# Designing a minibinder against PqiC

The target is the membrane integrity-associated transporter subunit PqiC from Undibacterium: MFSILSADFPKNVSSRHLRQTMFGLLTLFAVISISACSSNPTPVKQQFDLGPVVAAQIKQVTPAPASLRFVLADIQASTALDSQAMLYRLQYDNAQQLKAYAYARWSMPPAQLIQQRIKQQVSAAGGLVLQRNQASADIPLLQLELDEFSQVFSSVSNSHVQLNMRALMSKAGKVLRHRQFQIQLPAGNDAAAGAHAMQQAVDQLILELQQDILQLN

The starting design is a 90-residue minibinder: SLEEIRRKVVRRLPRILRHYYRNVPPIEFKAAGESVIVIIDDDILKVYDAKDKKLLFSMSVEEAQKEYEEYLASGEEDEEDEEEEEEERR

The site is made mostly of target loops and strands. Binder Y20 and Y21 rest on target Y103, while binder N23 hydrogen-bonds to target Q46 and the backbones of Y103 and A191. Binder P25 and P26 lie against a hydrophobic patch of target Y88, L90, Y101, F153 and V156, and binder I37 and K53 meet target Y92.

All structures and binding outcomes here come from computer prediction, not measurement. Each design mutates the current lead, initially the starting sequence.

## K to R at position 53

Binder K53, in a loop, lies against target Y92. The mutation makes the predicted interaction weaker. The variant has no reliable placement on the target. Since the charge is conserved, side-chain shape may matter.

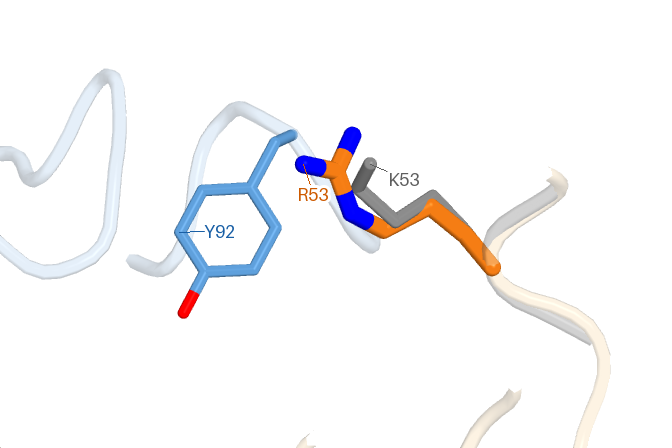
K to R at position 53 near target Y92, with the old side chain gray, the new one orange and the target blue. In every panel, a dashed line is a polar contact in that particular model; only those that persist from model to model count as bonds in the text.

## Y to R at position 21

Binder Y21, in the first helix, touches target P43 and Y103. Predicted binding after the mutation is about unchanged. Arginine keeps only the P43 contact, so an aromatic ring seems optional here.

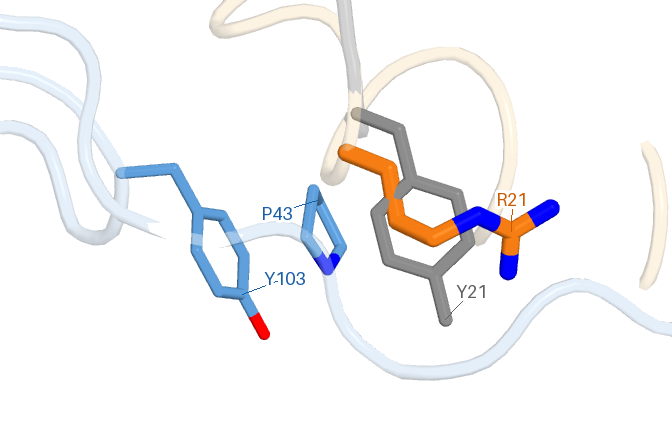
Y to R at position 21, with target P43 and Y103.

## K to G at position 53

This design removes the binder side chain that rests on target Y92. The modelled interaction suffers. No dependable binding geometry emerges, perhaps because glycine leaves the ring uncovered and loosens the loop.

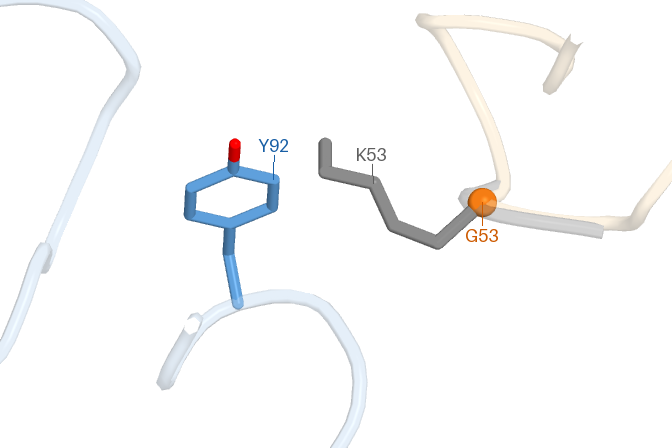
K to G at position 53, with target Y92.

## Y to L at position 48

Binder Y48, in the third strand, only grazes target D93. With leucine, predicted binding is enhanced, and this becomes the current lead. L48 lightly touches target Y92 and D93, and binder K46 gains a salt bridge to D93. The smaller side chain may let that pair approach.

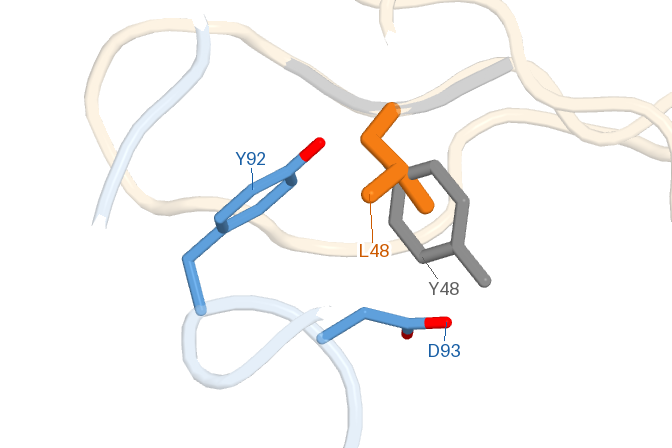
Y to L at position 48, with target Y92 and D93.

## Y to D at position 21

Aspartate replaces the binder ring that contacts target P43 and Y103. Relative to the current lead, the predicted interaction is far weaker. The binder finds no clear placement. Since arginine is tolerated, a short, negative side chain probably suits this nonpolar surface poorly.

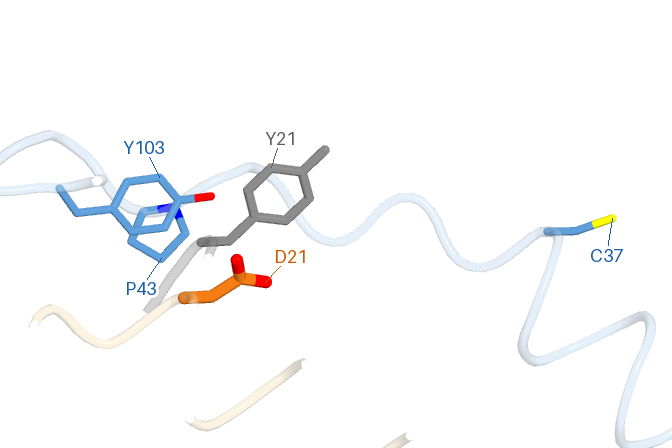
Y to D at position 21, with target C37, P43 and Y103.

## V to I at position 24 and K to Y at position 53

Binder loop residue V24 brushes target N189 and D190, while K53 meets target Y92. Predicted binding improves, and both mutations enter the current lead.

I24 remains peripheral, and Y53 keeps the Y92 contact. Binder L48 now settles against Y92 and I39 against target D93, while binder K46 no longer sits near the like-charged target K99. Ring-to-ring packing could help, but neither mutation is isolated.

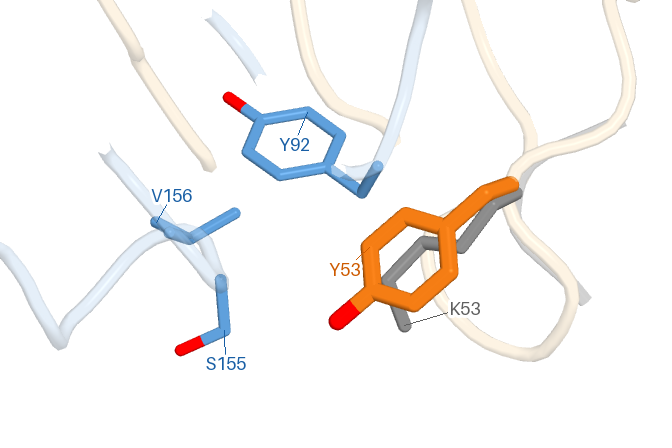
K to Y at position 53, with target Y92, S155 and V156.

## P to A at position 25

Binder P25 nestles among target Y88, Y101 and F153. The modelled interaction suffers with alanine. The same three partners remain, so contacts alone do not explain this. Proline may fill the aromatic pocket better or stiffen the loop.

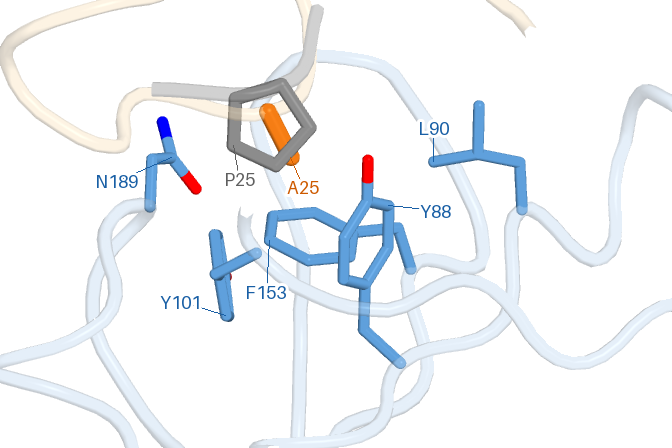
P to A at position 25, with target Y88, L90, Y101 and F153.

## I to L at position 37 and Y to H at position 53

Binder I37, in the second strand, contacts target V156, and Y53 contacts target Y92. With both mutations, predicted binding is greatly reduced.

H53 still meets Y92, but L37 only skims Y92 and V156. Binder I39 loses target D93, and L48 loses Y92. Either mutation could be unsettling this cluster.

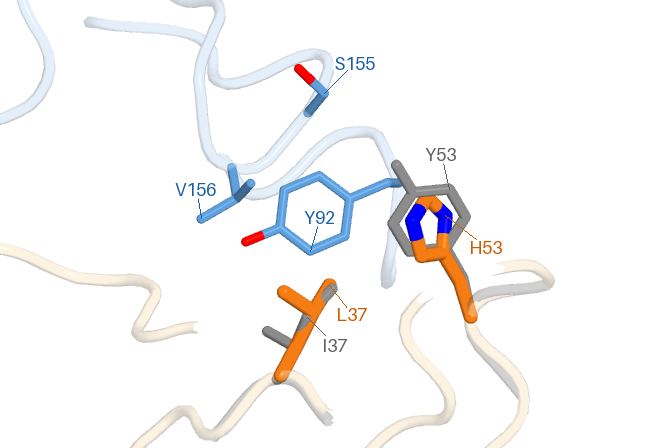
I to L at position 37 and Y to H at position 53, with target Y92, S155 and V156.

## E to A at position 28 and L to G at position 48

Binder E28, in the first strand, grazes target V156, while L48 leans on target Y92. Together, the mutations make the predicted interaction weaker.

A28 still grazes V156, but G48 has no lasting contact. Binder I39 and K46 both lose target D93, and K46 nears the positive target K99. The missing leucine is a plausible cause, though it is not tested alone.

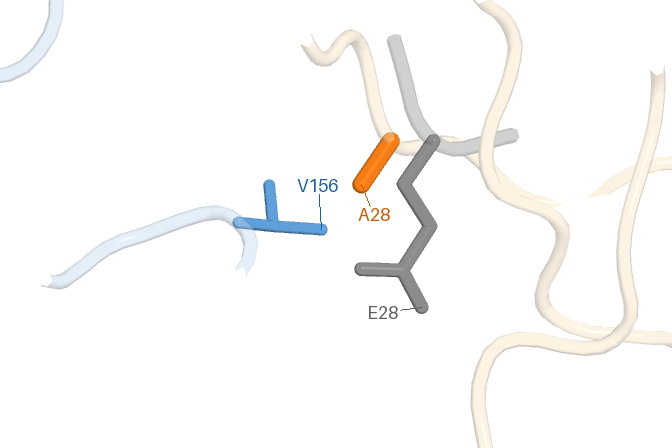
E to A at position 28, with target V156.

## E to Q at position 69

Binder E69, in the second helix, has no persistent target contact. Predicted binding is essentially unchanged. Glutamine makes none either, which likely explains the tolerance, although binder L48 loses its packing against target Y92.

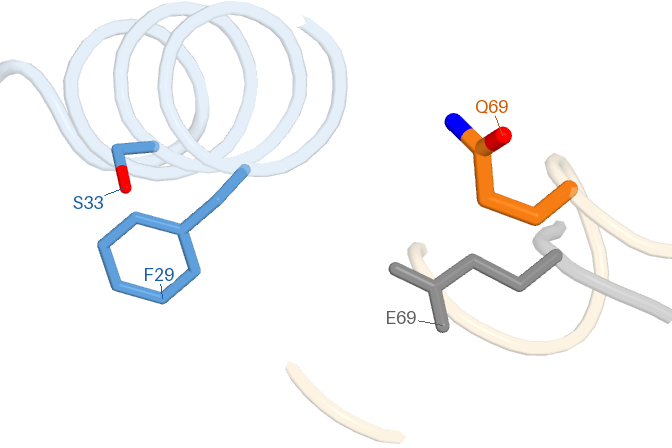
E to Q at position 69, with target F29 and S33.

## I to L at position 39

Binder I39, in the second strand, touches target L90 and D93. The modelled interaction suffers. Leucine keeps only L90, and binder K46 sits near target K99. Isoleucine's branch close to the backbone may fit this strand position better.

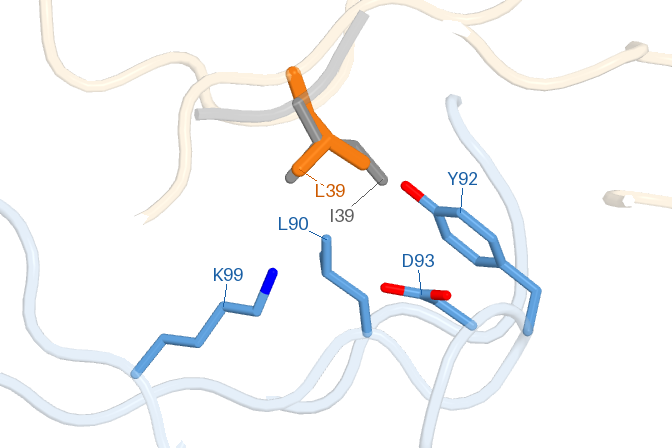
I to L at position 39, with target L90, Y92, D93 and K99.

## E to D at position 62

Binder E62, in the second helix, holds no steady contact with the target. With aspartate, predicted binding is maintained. D62 also stays uninvolved, so its shorter reach probably matters little.

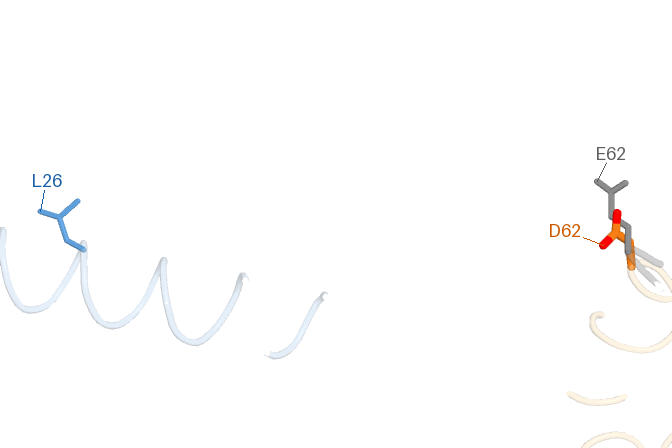
E to D at position 62, with target L26.

## Y to L at position 21 and Y to K at position 53

Binder Y21 contacts target P43 and Y103, and Y53 contacts target Y92. The pair makes the predicted interaction far weaker. The complex has no trustworthy arrangement. Removing aromatic packing at two separate spots may be too costly, but each mutation's share is unknown.

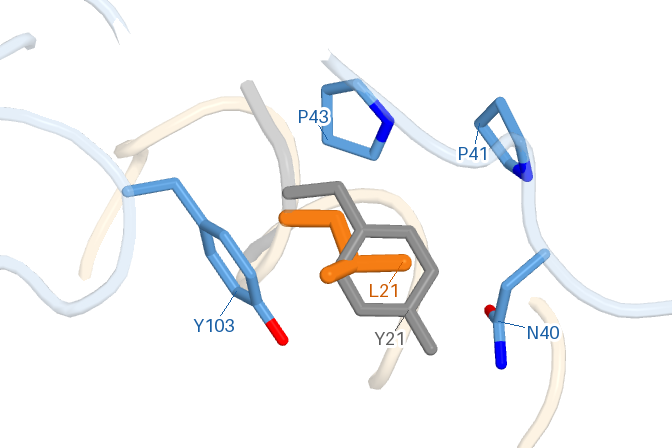
Y to L at position 21, with target N40, P41, P43 and Y103.

## D to M at position 41 and L to F at position 48

Binder D41, in the second strand, hydrogen-bonds to target Q97 and forms a salt bridge with K99, despite lying near the negative D93. Binder L48 rests on target Y92. Predicted binding after these mutations is sharply reduced.

No convincing placement results. Methionine cannot replace the polar bonds, and phenylalanine may crowd position 48, so either could be responsible.

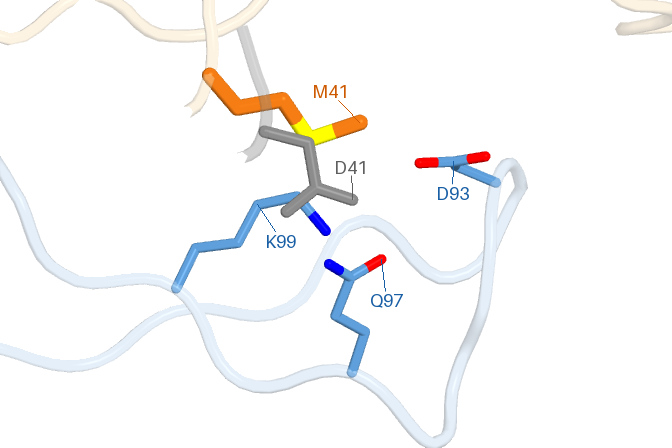
D to M at position 41, with target D93, Q97 and K99.

## I to M at position 39 and E to I at position 62

Binder I39 meets target L90 and D93, whereas E62 has no steady partner. The modelled interaction suffers. M39 retains only L90, I62 gains nothing, and binder L48 loses target Y92. The resemblance to leucine at 39 points toward that position, without excluding an effect from 62.

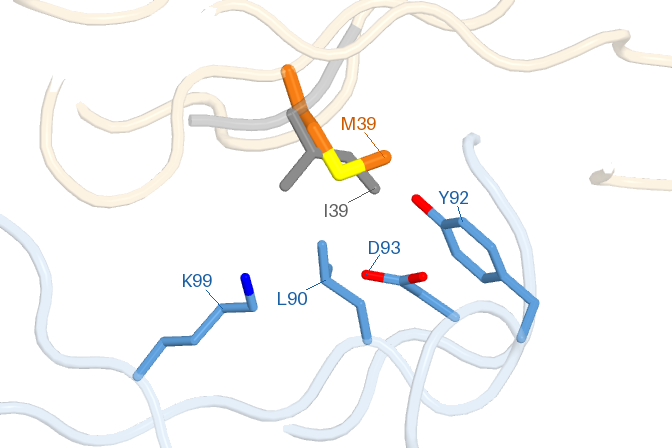
I to M at position 39, with target L90, Y92, D93 and K99.

## Y to I at position 21

Isoleucine replaces the binder tyrosine lying against target P43 and Y103. Predicted binding is roughly maintained, and the current lead keeps tyrosine. I21 touches only Y103, whereas arginine touches only P43. Nonpolar contact with either may suffice.

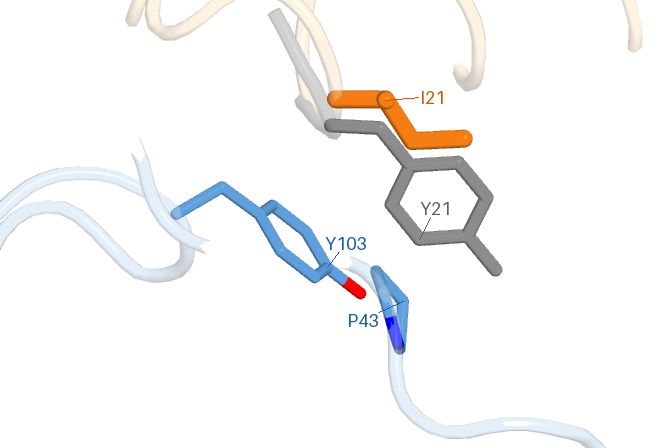
Y to I at position 21, with target P43 and Y103.

## P to N at position 26

In the current lead, binder loop residue P26 contacts target F153 and V156. Asparagine makes the predicted interaction much stronger, and the mutation is kept.

N26 gives up F153, retains V156 and hydrogen-bonds to target Y92. Binder P25 gains target L90, and I37 gains Y92. The amide offers a polar bond that proline cannot, and a freer backbone may let its neighbors settle.

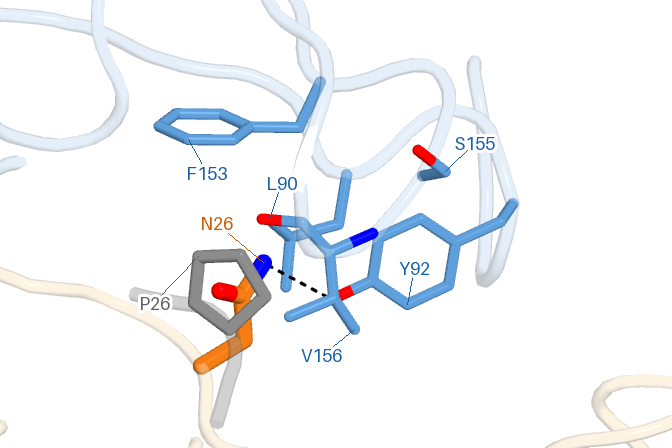
P to N at position 26, with target L90, Y92, F153, S155 and V156.

## What this target wants

The best design overall carries V to I at position 24, P to N at 26, Y to L at 48 and K to Y at 53. It is predicted to bind far better than the start, with a confidently modelled interface.

Final sequence: SLEEIRRKVVRRLPRILRHYYRNIPNIEFKAAGESVIVIIDDDILKVLDAKDYKLLFSMSVEEAQKEYEEYLASGEEDEEDEEEEEEERR

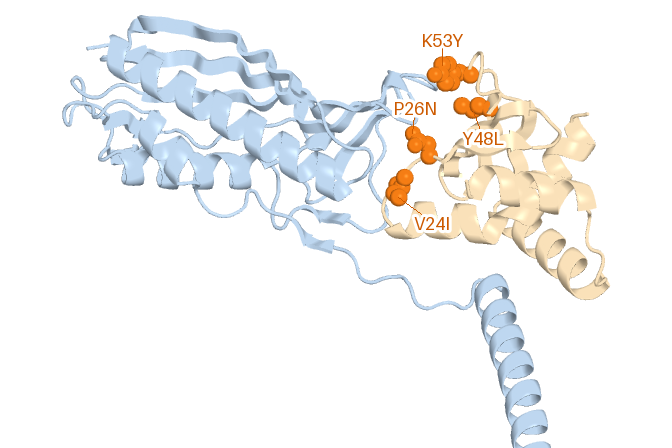
The final complex, with the target pale blue, the binder pale orange and the changed side chains as orange spheres.

The predictions favor surrounding target Y92 with a hydrogen-bonding asparagine at binder position 26 and close packing from I37, L48 and Y53, although the evidence for I37 and Y53 comes from paired mutations. They also favor binder P25 in the aromatic pocket and I39 against target L90.

Binder D41 and K46 complement the charges of target K99 and D93. Binder Y20 and N23 keep their contacts around target Y103, but neither is tested by mutation. Position 21 accepts tyrosine, arginine or isoleucine, and positions 62 and 69 tolerate conservative changes.

The predictions argue against aspartate at 21, alanine at 25, leucine or methionine at 39, and arginine or glycine at 53. At 48, leucine is preferred to tyrosine, while glycine and phenylalanine appear only in pairs predicted to bind more weakly.